# Designing a minibinder for a GYD domain-containing protein

Our target is a GYD domain-containing protein from a Candidatus Helarchaeota archaeon.

Target sequence: MSLMKILPGKQEEAINGCEKLLEESSKGTLKGVKIHNIFIVFGKYDLVMVAEADDEVKYLEIAGRFLVNTSIETLTAIDFKEGAKVLKEIYWFKKDEII

Starting binder sequence: SMNFKTPEDLLEAFRRAGREAARAGLTREEAETAMVEAMVEAFREAKKQGTLSLVRDLQNEAKDAWFEAFEEERRRLS

Every structure and outcome here comes from computer prediction, and none has been measured in the laboratory.

## Step 1: lysine 63 to arginine

We begin in the binder's third helix, changing lysine 63 to arginine, and predicted binding is stronger. The lysine hydrogen-bonds to the backbone of the target's Leu67 and Thr70. Arginine keeps those bonds, rests against Leu67 and adds a hydrogen bond to the target's Ser71, probably because its broad tip can serve several acceptors at once.

Elsewhere, the binder's Gln59 meets Leu67, while its Arg56 and Asn60 lose hydrogen bonds to the target's Thr76 and Ser71, respectively. We carry Arg63 forward.

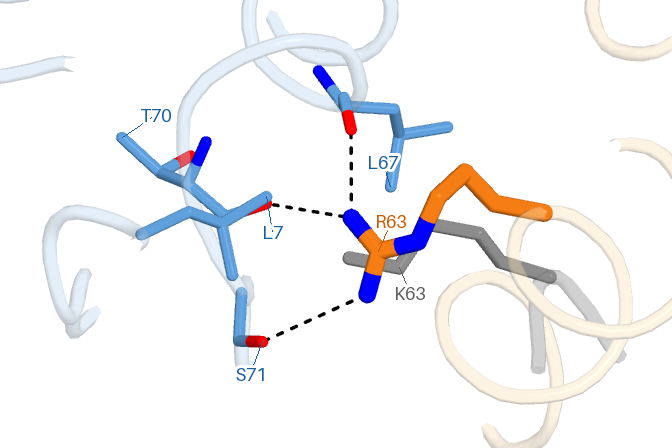
Lysine 63 to arginine, with the old side chain in gray, the new one in orange and the target's Leu7, Leu67, Thr70 and Ser71 in blue. Dashes in these pictures mark polar contacts in a single prediction; the text counts only contacts that most of the models share.

## Step 2: arginine 63 to asparagine

Changing that arginine to asparagine is predicted to be severely damaging. The model can no longer place the binder with confidence, so we have no new contacts to read. Asparagine is polar but short and uncharged, and it may be unable to reach the target backbone. Arg63 stays.

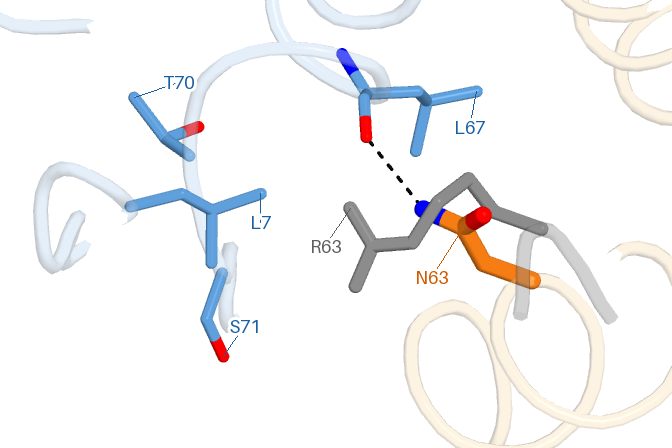
Arginine 63 to asparagine, near the target's Leu67, Thr70 and Ser71.

## Step 3: methionine 39 to valine

In the binder's second helix, changing methionine 39 to valine is predicted to be tolerated, with little difference from the best design so far. Both side chains touch the target's Leu67, which suggests that a smaller nonpolar group suffices here. With no clear gain, we keep methionine.

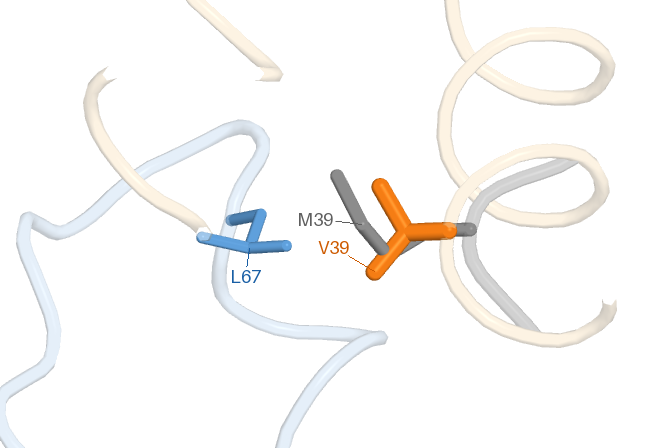
Methionine 39 to valine, beside the target's Leu67.

## Step 4: leucine 52 to arginine

With leucine 52 changed to arginine in the third helix, the binder is far less likely to bind, by the model. Leucine lies against Glu56, Val57 and Leu60 on a target helix. Arginine forms a salt bridge with Glu56 but leaves the other two.

The binder's Val36 picks up the target's Gly64, but its Lys47, Arg56 and Gln59 lose touch with Val57, Leu60 and Leu67, respectively. A salt bridge seems poor payment for so much nonpolar contact, and we keep leucine.

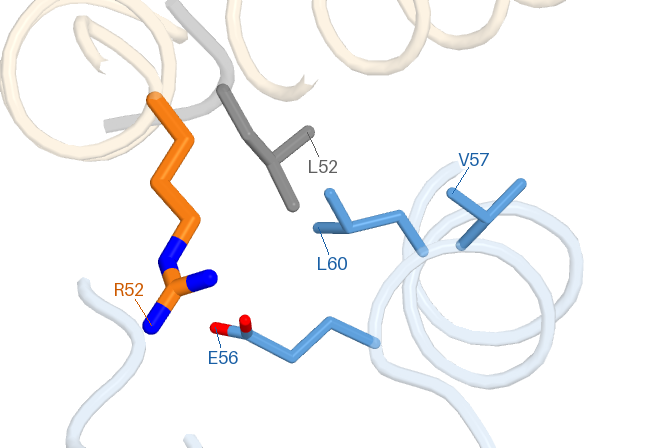
Leucine 52 to arginine, with the target's Glu56, Val57 and Leu60.

## Step 5: phenylalanine 43 to arginine

Back in the second helix, changing phenylalanine 43 to arginine is computed to be highly unfavorable. The ring sits against the target's Leu60. Arginine also touches Leu60, hydrogen-bonds to its backbone and reaches Glu61, although the binder's Arg63 stops leaning on the target's Leu67. The new contacts look attractive, but burying a charge in place of an aromatic ring probably costs more than they return. Phe43 remains.

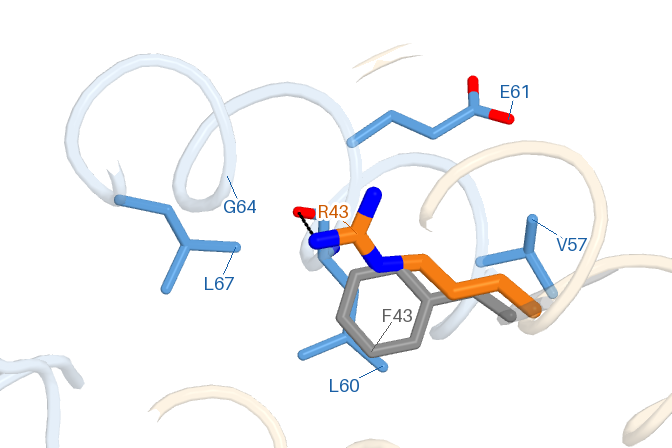
Phenylalanine 43 to arginine, near the target's Leu60, Glu61 and Leu67.

## Step 6: valine 40 to alanine

Changing valine 40 to alanine, also in the second helix, is predicted to be advantageous. Either residue touches the target's Glu61, but with alanine in place, the binder's Val36, one turn away, now meets the target's Arg65. The smaller side chain may let the helices settle together, and alanine generally suits a helix better than valine does. The best design so far now has Ala40 and Arg63.

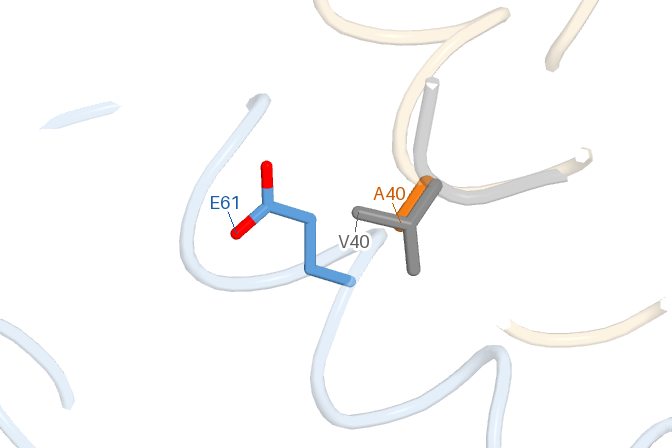
Valine 40 to alanine, opposite the target's Glu61.

## Step 7: valine 36 to alanine

The same change one turn earlier, valine 36 to alanine, is expected to hurt. Valine reaches the target's Arg65, whereas alanine makes no lasting contact with the target. A lone methyl group is apparently too short here, so we keep Val36.

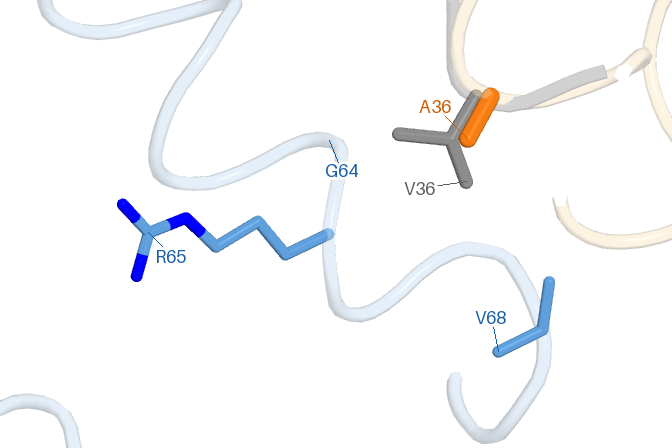
Valine 36 to alanine, near the target's Gly64, Arg65 and Val68.

## Step 8: leucine 52 to asparagine

When we change leucine 52 to asparagine, predicted binding is weaker. Asparagine hydrogen-bonds to the target's Glu56 but gives up leucine's snug fit against Glu56, Val57 and Leu60. As with arginine, a polar link does not seem to replace the nonpolar cover. Leu52 stays.

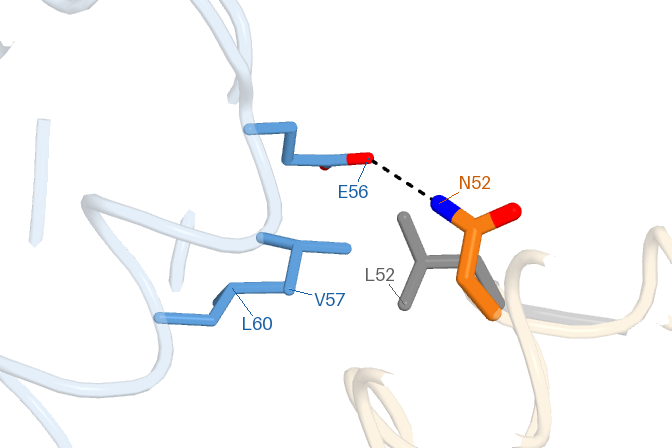
Leucine 52 to asparagine, facing the target's Glu56, Val57 and Leu60.

## Step 9: methionine 35 to phenylalanine

Changing methionine 35 to phenylalanine in the second helix leaves predicted binding about the same. Methionine touches the target's Leu67, and the ring extends that contact to Val68. The binder's own Phe67 also meets Val68, while its Asn60 no longer nestles against the target's Ile72. These gains and losses may cancel, and we keep methionine.

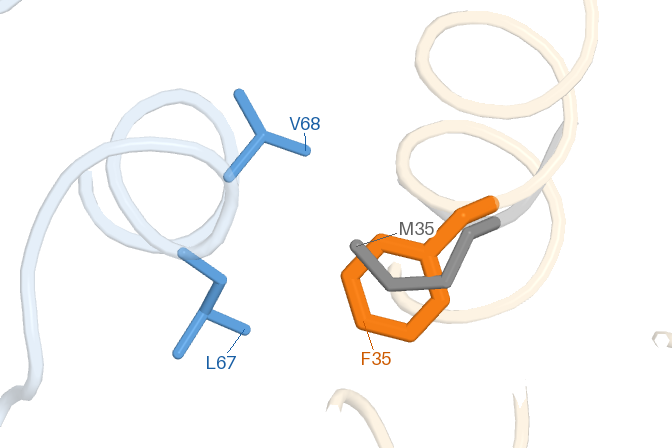
Methionine 35 to phenylalanine, beside the target's Leu67 and Val68.

## Step 10: valine 36 to serine

Changing valine 36 to serine is computed to be unfavorable. The contact with the target's Arg65 disappears, serine only grazes Val68, and the binder's Met35 loses the target's Leu67. Together with the alanine result, this suggests that the position needs some bulk. Valine remains.

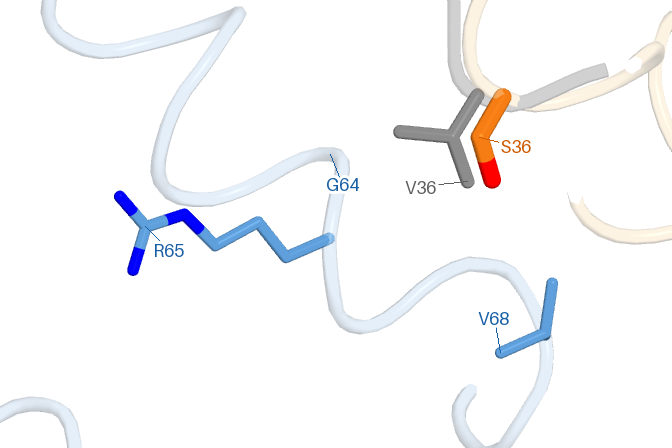
Valine 36 to serine, near the target's Gly64, Arg65 and Val68.

## Step 11: lysine 47 to isoleucine

Changing lysine 47 to isoleucine, in the second helix, makes the design less likely to bind, by the model. Lysine does two jobs: it lies along the target's Val57 and forms a salt bridge with Asp55 in a target loop. Isoleucine manages only the first, so the missing charge pair is the likely cost. We keep Lys47.

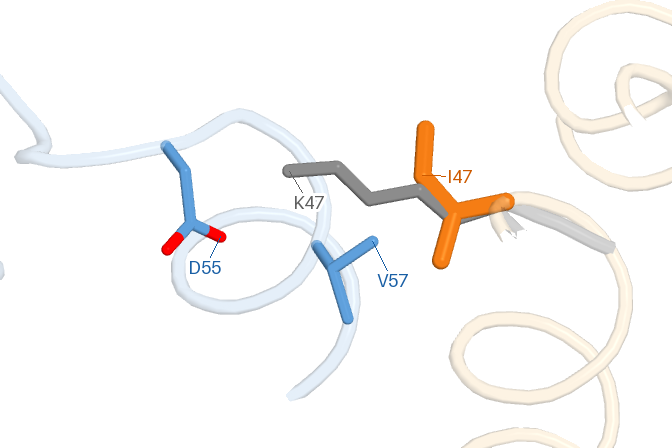
Lysine 47 to isoleucine, with the target's Asp55 and Val57.

## Step 12: glutamate 32 to isoleucine

Earlier in that helix, changing glutamate 32 to isoleucine is expected to hurt a great deal. Both residues touch the target's Val68, so the local contact does not explain it. The losses lie elsewhere: the binder's Met35 leaves Leu67, its Val36 leaves Arg65, and its Arg63 loses the hydrogen bond to Ser71. Perhaps the branched side chain shifts how the binder sits. Glu32 stays.

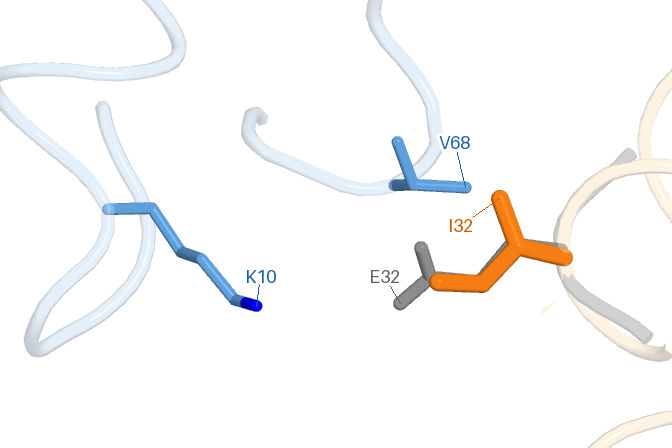
Glutamate 32 to isoleucine, near the target's Lys10 and Val68.

## Step 13: arginine 63 to tyrosine

Predicted binding is much weaker when we change arginine 63 to tyrosine. The ring lies against the target's Leu67 and Val68 but makes none of arginine's hydrogen bonds. The binder's Gln59 gains contact with the target's Ile72, while its Val36 loses Arg65. This site appears to need a far-reaching donor for the target backbone, and bulk is no substitute. We keep arginine.

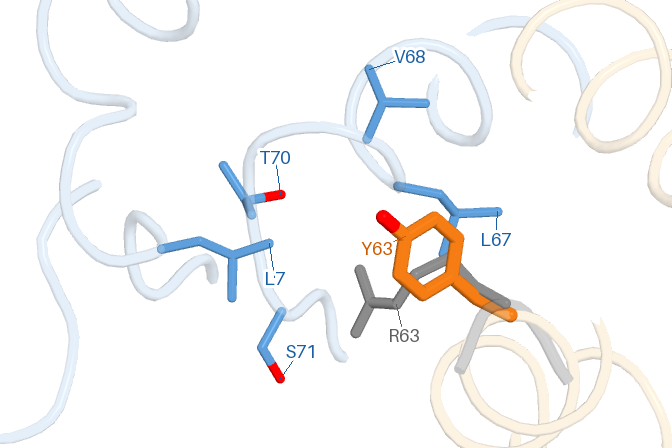
Arginine 63 to tyrosine, with the target's Leu67, Val68, Thr70 and Ser71.

## Step 14: arginine 63 to lysine

Changing arginine 63 to lysine, this time with Ala40 present, is predicted to be damaging. Lysine still touches the target's Leu67 and bonds to the backbone there and at Thr70, but it misses Ser71. The binder's Met35 and Val36 also lose their target contacts. This agrees with our first step, and suggests that arginine's shape matters as well as its charge. Arg63 remains.

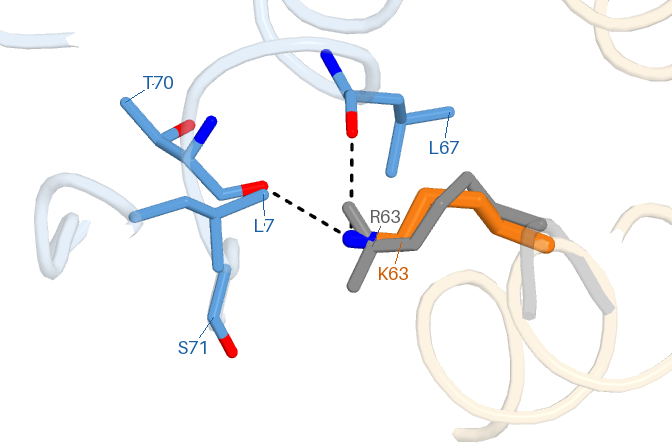
Arginine 63 to lysine, near the target's Leu67, Thr70 and Ser71.

## Step 15: leucine 52 to phenylalanine

Changing leucine 52 to phenylalanine is computed to be strongly unfavorable. The ring touches the same target residues as leucine, Glu56, Val57 and Leu60, yet the binder's Arg56 loses the target's Thr74 and its Met35 loses Leu67. The larger group may nudge the binder out of position, so being nonpolar seems insufficient without the right size. We keep leucine.

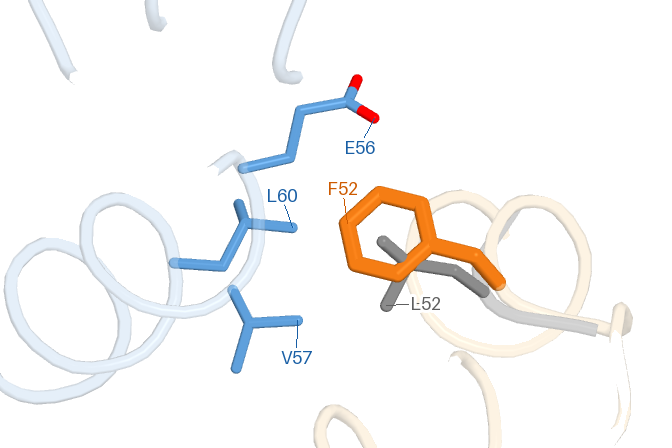
Leucine 52 to phenylalanine, against the target's Glu56, Val57 and Leu60.

## Step 16: phenylalanine 43 to tyrosine

Changing phenylalanine 43 to tyrosine is predicted to be tolerated, with no clear gain. Tyrosine holds the contact with the target's Leu60 and extends to Glu61, while the binder's Gln59 gains a hydrogen bond to the backbone of the target's Ile72. Unlike arginine, tyrosine preserves an uncharged ring, which may be what counts. Phe43 stays.

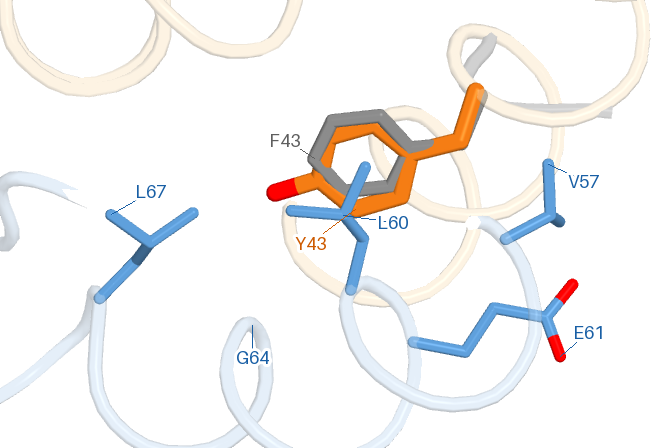
Phenylalanine 43 to tyrosine, near the target's Leu60 and Glu61.

## What this target wants from a binder

The best design overall comes from step 6 and carries two changes, lysine 63 to arginine and valine 40 to alanine. Its predicted binding is much stronger than that of the starting design, and the model is confident in its interface.

Final binder sequence: SMNFKTPEDLLEAFRRAGREAARAGLTREEAETAMVEAMAEAFREAKKQGTLSLVRDLQNEARDAWFEAFEEERRRLS

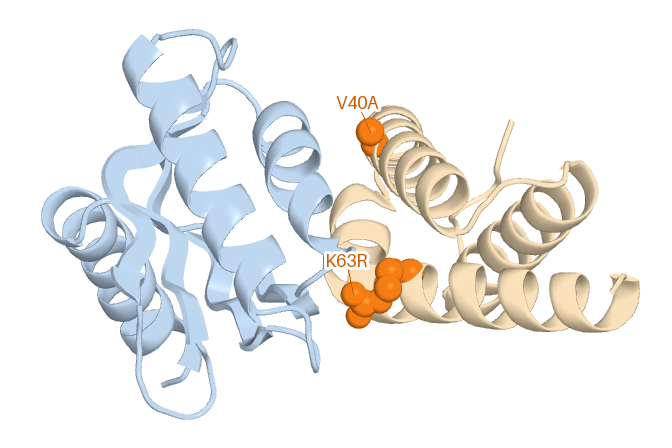
The whole final complex, with the target in pale blue, the binder in pale orange and the changed side chains, Ala40 and Arg63, as orange spheres.

The predictions favor a binder with fitted nonpolar side chains along the target's helical surface: leucine at 52 against Val57 and Leu60, and phenylalanine or tyrosine at 43 against Leu60. They prefer a small alanine at 40, opposite Glu61, but the bulkier valine at 36, opposite Arg65. Around the target's Leu67 there is more freedom, with methionine or phenylalanine accepted at binder position 35, and methionine or valine at 39.

Among the polar residues, they favor arginine at 63, bonding to Ser71 and the backbone of Leu67 and Thr70, lysine at 47, paired with Asp55, and glutamate at 32, beside Val68. The binder's Arg44 and Arg56 form salt bridges with the target's Glu61 and Glu56, and its Asn60 bonds to the backbone of Ile72, though no step tests these positions.

Finally, the predictions advise against arginine at 43, polar or oversized residues at 52, smaller ones at 36, isoleucine at 32 or 47, and each replacement tried for Arg63. On this target, an added contact can come with weaker predicted binding, so always ask what the rest of the interface gives up for it.